Substitutions in a minibinder against a bacterial putative thioesterase domain-containing protein

Target sequence: MKGQSLNEQAVQQYLYDHIPLSRAMQVEVSSVQPDEVILSAPLAPNINHQKTVFGGSASAVAILAAWSLLHVRLDAAGIKSQLVIQSNTMQYELPISGTFTARATIAEPAAWQRFVRTFERRGRARISVTSVLEYEGRQAGCLQGEFVALAPVAN

Starting binder sequence: SDISMERLMKQFKKYLDEIRKNPELFEKYARFFLSLVPEEKKKEYYKKLKEAYEKFLEEKKKQ

All structures and binding outcomes described here were predicted by computation, and none was measured.

Mutant 1. Lys28→Asn changed a residue in the binder's second helix. The starting design, which served as the running best, had no reliably predicted position on the target, so the lysine had no known partners. The mutant scored below the start and was dropped. Its placement was just as uncertain, leaving no contacts to explain the result, though asparagine generally suits a helix less well than lysine.

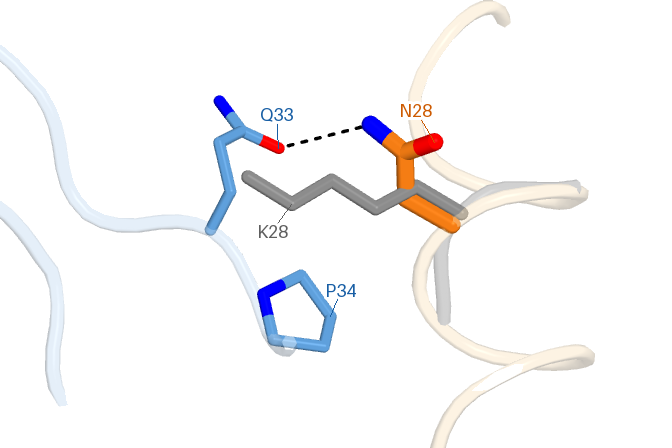
Lys28→Asn near target Gln33 and Pro34, with the old binder laid onto the new pose, the old side chain gray, the new one orange and target residues blue. Each close-up shows one of several predicted models, with close polar atoms joined by dashes; the description keeps to bonds found in a majority of the models.

Mutant 2. Lys14→Asn made the same exchange in the binder's first helix, where the lysine likewise had no assignable contacts. This design also scored below the running best. The model still could not place the binder with confidence, and any cost may have come from a weaker helix.

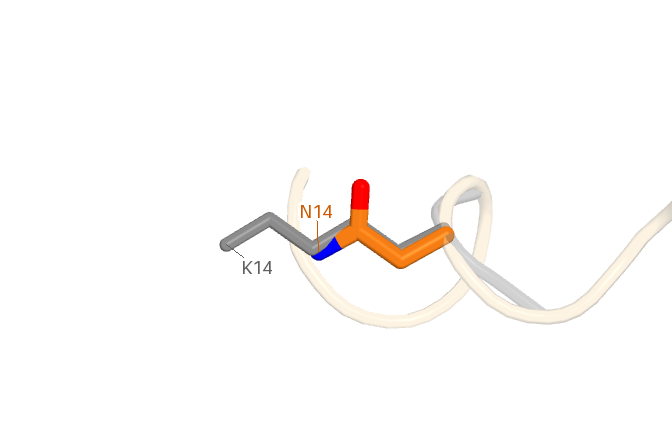
Lys14→Asn, with the old binder laid onto the new pose and no target residue close enough to draw.

Mutant 3. Phe32→Glu put a negative charge in place of an aromatic ring in the binder's second helix. What the ring touched in the starting design was unknown. The score fell below the running best, and no dependable binding arrangement emerged. Removing a large hydrophobic side chain could have harmed either the binder's fold or a potential binding surface.

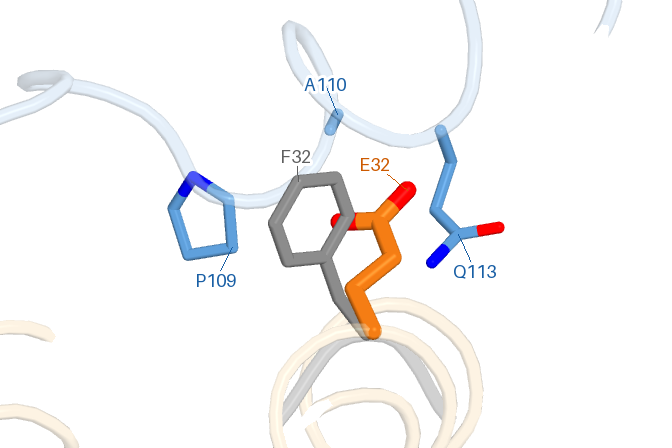
Phe32→Glu near target Pro109, Ala110 and Gln113, with the old binder laid onto the new pose.

Mutant 4. Tyr15→Phe removed the hydroxyl from a ring in the binder's first helix, again without known target partners. The mutant scored about level with the running best and was not kept. Its position remained unsettled, so the result suggested only that the hydroxyl mattered little at this stage.

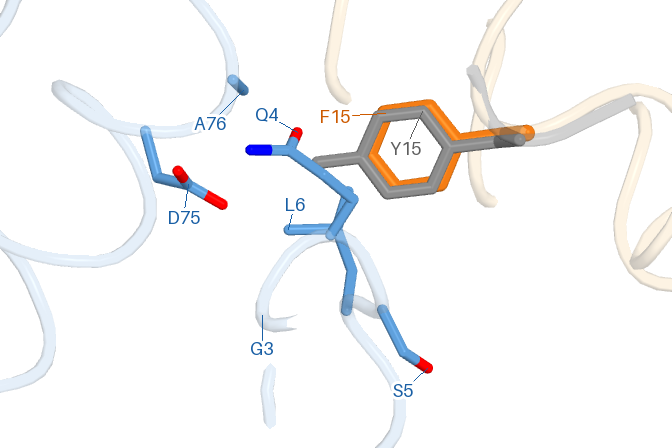
Tyr15→Phe with target Gly3, Gln4, Ser5, Leu6, Asp75 and Ala76.

Mutant 5. Val37→Ile added one carbon to a side chain in the loop after the binder's second helix. The valine had no established contacts. This mutant scored above the start and became the running best. The binder now took a confident position on the target, although Ile37 itself only grazed target Gln113. So light a contact did not explain the gain; the larger side chain may have acted indirectly, by steadying the end of the helix.

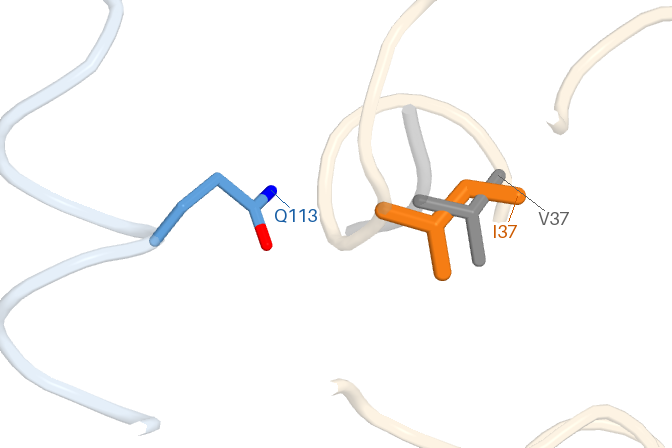
Val37→Ile beside target Gln113.

Mutant 6. Phe32→Leu was made on the new running best, which carried Ile37. There the binder's Phe32 nestled among target Leu6, Gln33, Pro34, Val72, Arg73 and Ala76. The leucine version scored below the running best, and the binder could no longer be placed reliably. Leucine is hydrophobic but smaller and not flat, so it probably filled this pocket less well. Together with the glutamate result, this suggested that the site needed the ring's shape as well as its nonpolar character.

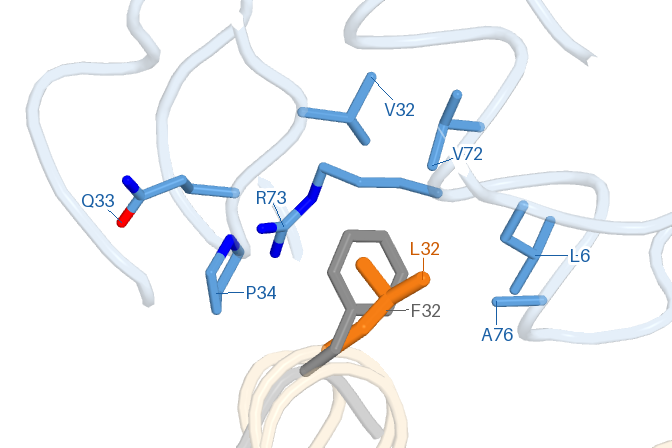
Phe32→Leu with target Leu6, Val32, Gln33, Pro34, Val72, Arg73 and Ala76.

Mutant 7. Arg7→Ala shortened a residue in the binder's first helix that lay against target Ala77 and formed a salt bridge with target Glu120. The result was a score below the running best. The predicted arrangement became uncertain as well. Alanine is favorable in helices, so the likelier cause was the loss of the charge pair and of the long side chain's packing, which this substitution could not separate.

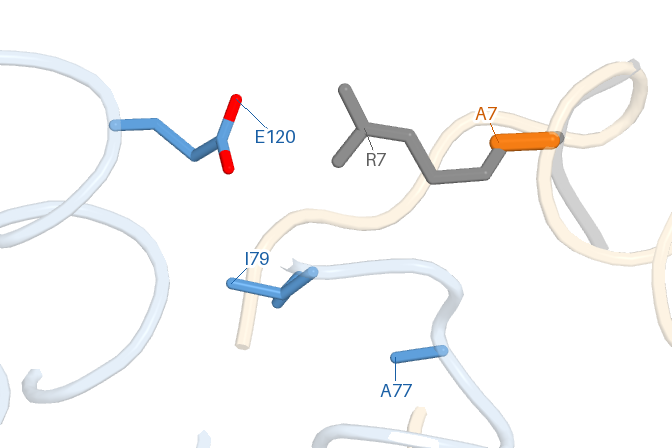
Arg7→Ala with target Ala77, Ile79 and Glu120, the mutant laid onto the earlier design's pose.

Mutant 8. Lys14→Gly removed a side chain in the binder's first helix that only brushed target Gln4. The mutant scored far below the running best and lost its defined position on the target. That was a large penalty for so marginal a contact. Glycine's flexibility probably destabilized the helix, a reading that also fitted the earlier loss with asparagine, another poor helix former.

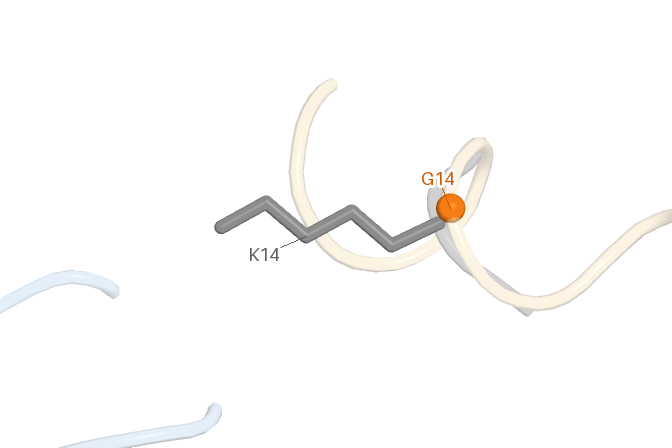
Lys14→Gly, with the mutant laid onto the earlier design's pose and no target residue close enough to draw.

Mutant 9. Pro38→Ala replaced a binder loop residue that rested against target Gln113. The score was essentially unchanged, and the proline stayed. Ala38 kept only a faint contact with Gln113. Elsewhere, binder Tyr15 traded packing against target Leu6 for contact with Gly3 and a hydrogen bond to Asp75, and binder Lys28 gained a hydrogen bond to the Leu6 backbone. Binder Ile3 lost contact with target Ala77, and the backbone of binder Leu36 lost its hydrogen bond to target Trp112. These shifts may have roughly cancelled.

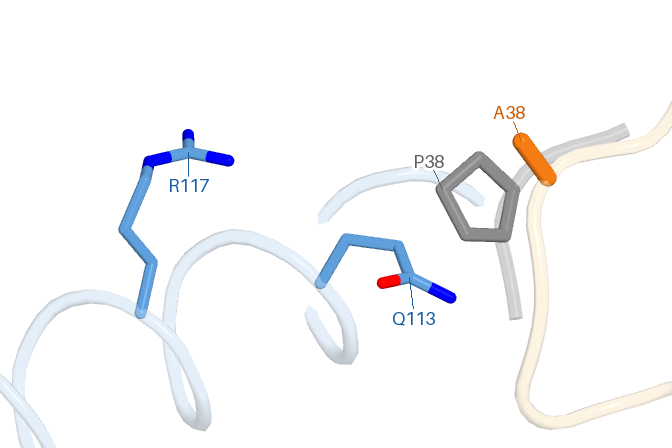
Pro38→Ala with target Gln113 and Arg117.

Mutant 10. Ile37→Phe enlarged the binder loop residue that skimmed target Gln113. It scored about the same as the running best, so isoleucine was retained. The ring reached Gln113 no better. Binder Gln11 gained packing against target Ala77, and binder Tyr15 again exchanged target Leu6 for Gly3 and Asp75. Binder Pro38 lost its packing on Gln113, and the backbone hydrogen bond from binder Leu36 to target Trp112 disappeared. Position 37 apparently accepted either residue larger than valine without becoming an anchor itself.

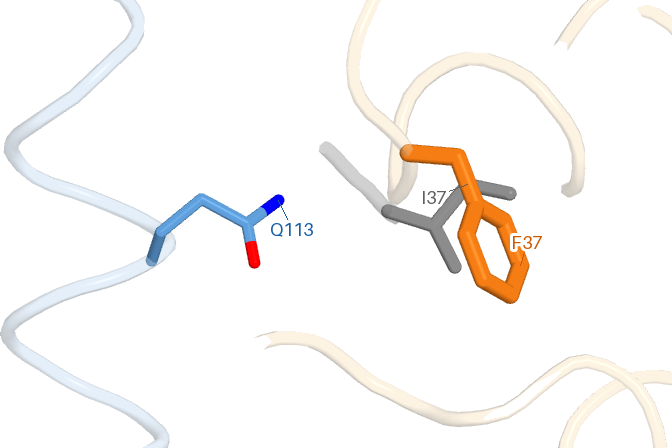
Ile37→Phe beside target Gln113.

Mutant 11. Phe32→Tyr added a hydroxyl to the binder ring held among target Leu6, Gln33, Pro34, Val72, Arg73 and Ala76. This design scored far below the running best. No trustworthy placement survived. The pocket probably had no room for the hydroxyl, or no partner to compensate for burying it. With glutamate, leucine and tyrosine all scoring lower, the site appeared to favor a nonpolar ring of just phenylalanine's size.

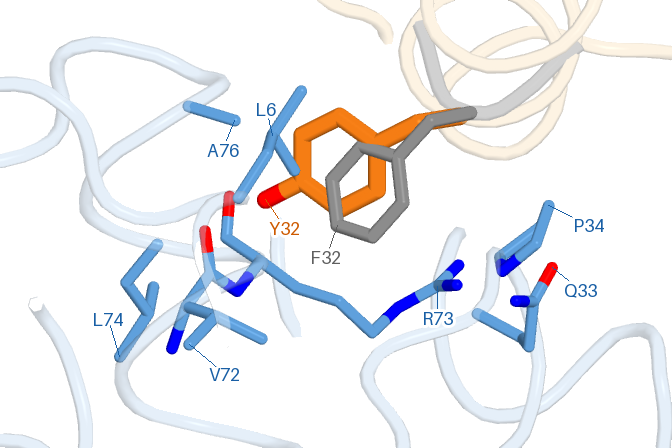
Phe32→Tyr with target Leu6, Gln33, Pro34, Val72, Arg73, Leu74 and Ala76, the mutant laid onto the earlier design's pose.

Mutant 12. Tyr29→Gly stripped from the binder's second helix a ring that lay against target Leu6. The mutant came in below the running best, and its position on the target was no longer clear. The substitution both removed cover from a hydrophobic target residue and put glycine within a helix, and either could have accounted for the drop.

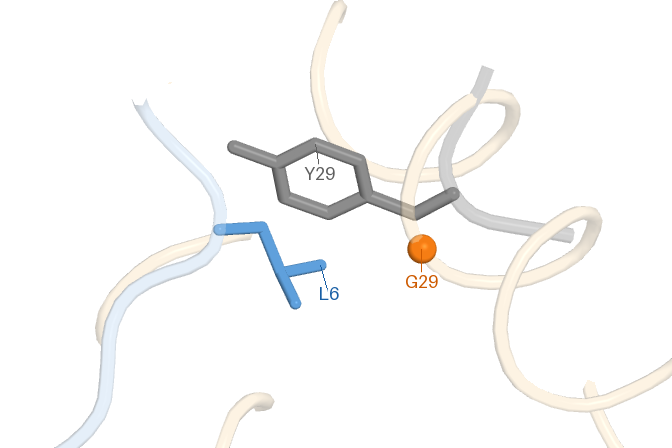
Tyr29→Gly beside target Leu6.

Mutant 13. Tyr15→His put a smaller, polar ring in the binder's first helix, where the tyrosine packed against target Gln4 and Leu6. It scored above the running best and was carried forward together with Ile37. His15 lay against target Gly3 instead. Binder Lys28 gained packing against target Leu6 and a hydrogen bond to the backbone of target Val32, while binder Tyr29 gained one to the Leu6 backbone. The salt bridge from binder Asp2 to target Arg117 was lost, as were the hydrogen bonds from binder Ser35 to target Arg73. The smaller ring may have left room for the second helix to engage Leu6, which the nearly tyrosine-sized phenylalanine would not have done.

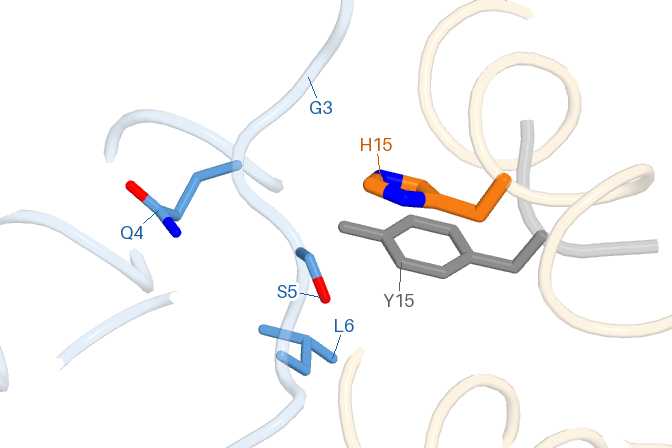
Tyr15→His with target Gly3, Gln4, Ser5 and Leu6.

Mutant 14. Leu36→Tyr altered the end of the binder's second helix. The leucine packed against target Arg73, Ala76, Ala77 and Trp112, and its backbone formed a hydrogen bond with target Gln113. The mutant scored far above the running best and replaced it, keeping His15 and Ile37. Tyr36 still packed against Ala76, Ala77 and Trp112, and it formed a hydrogen bond with the Arg73 backbone, while the bond to Gln113 was gone. The broad ring probably fitted better between the small alanines and the tryptophan, and this site offered the polar partner that tyrosine seemed to lack at binder position 32.

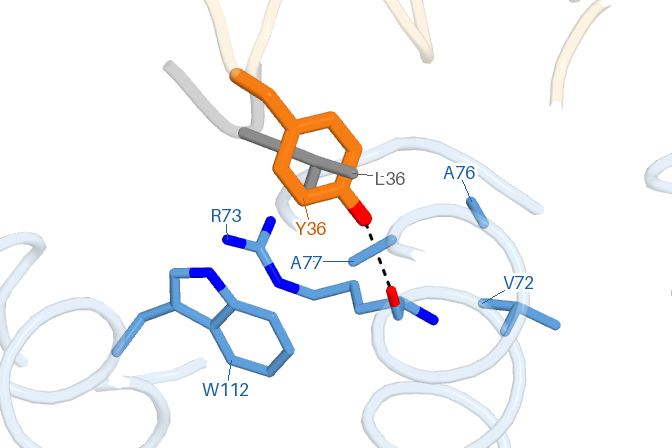
Leu36→Tyr with target Val72, Arg73, Ala76, Ala77 and Trp112.

Mutant 15. Lys28→Ile placed a branched hydrophobic residue in the binder's second helix. The lysine lay along target Leu6, formed a salt bridge with target Glu8 and donated a hydrogen bond to the backbone of target Val32. The score dropped far below the running best, and the model lost confidence in where the binder sat. Isoleucine could in principle pack against a leucine, but it could make neither polar interaction. The position seemed to need both length and a positive tip, which asparagine also lacked, although that earlier mutant had no reliable structure to compare.

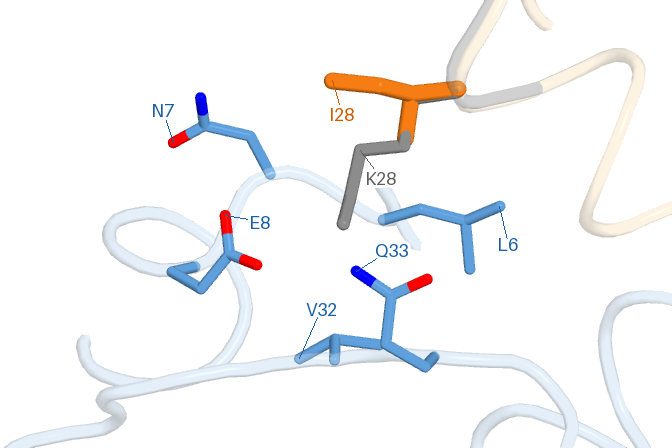
Lys28→Ile with target Leu6, Asn7, Glu8, Val32 and Gln33, the mutant laid onto the earlier design's pose.

Mutant 16. His15→Tyr restored the original residue in the binder's first helix, now alongside Tyr36 and Ile37. The histidine had touched only target Gly3. The reversion scored far below the running best and was discarded. Yet Tyr15 made more contacts, packing against target Gly3, Gln4, Ser5 and Leu6 and forming hydrogen bonds with the Gln4 backbone and Asp75. Binder Tyr29 also gained a hydrogen bond to the backbone of target Asn7, but binder Lys28 lost its packing against Leu6. As in mutant 13, histidine went with Lys28 lying on Leu6, so the larger ring may have competed for that residue, though the contacts did not fully explain the size of the loss.

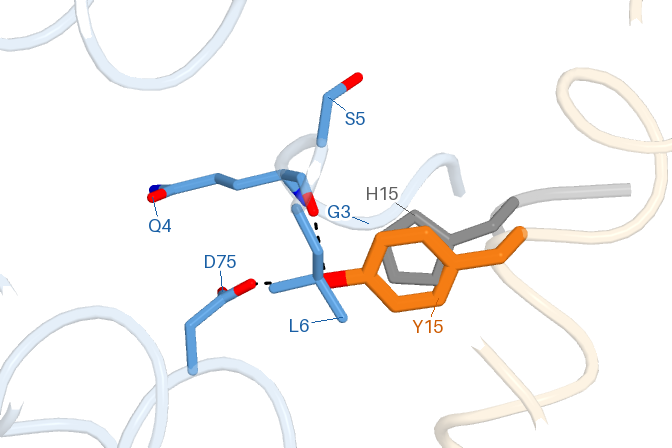
His15→Tyr with target Gly3, Gln4, Ser5, Leu6 and Asp75.

The best design overall was mutant 14, carrying Tyr15→His, Leu36→Tyr and Val37→Ile. It scored far above the start and had a confidently predicted interface.

Final binder sequence: SDISMERLMKQFKKHLDEIRKNPELFEKYARFFLSYIPEEKKKEYYKKLKEAYEKFLEEKKKQ

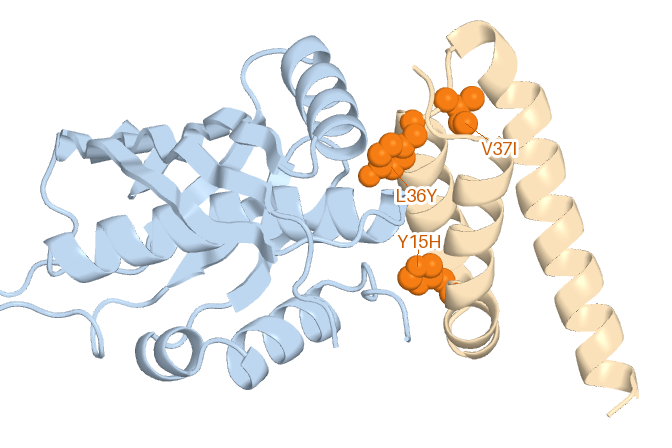
The whole final complex, with the target pale blue, the binder pale orange and the side chains that differ from the start shown as orange spheres.

The predictions favored a binder whose second helix carried two aromatic anchors: phenylalanine at position 32, in the pocket lined by target Leu6, Gln33, Pro34, Val72, Arg73 and Ala76, and tyrosine at 36, against target Ala76, Ala77 and Trp112 with a hydrogen bond to the Arg73 backbone. They also favored covering target Leu6 with binder Tyr29 and Lys28, and keeping long positive side chains at binder positions 28 and 7, opposite target Glu8 and Glu120. Histidine was preferred to tyrosine at binder position 15, beside target Gly3. In the binder's loop, isoleucine or phenylalanine served at 37, and proline or alanine at 38. Binder Ile3, Gln11, Glu18, Phe33 and Ser35 also met the target in the final model but were never varied, and binder Lys14 sat near the like charge of target Lys80.

The predictions disfavored a smaller, charged or hydroxyl-bearing residue at binder position 32, loss of the positive side chains at 7 and 28, glycine at the helical positions 14 and 29, and asparagine at 14. They also argued against choosing a residue simply for making more contacts, as tyrosine did at position 15.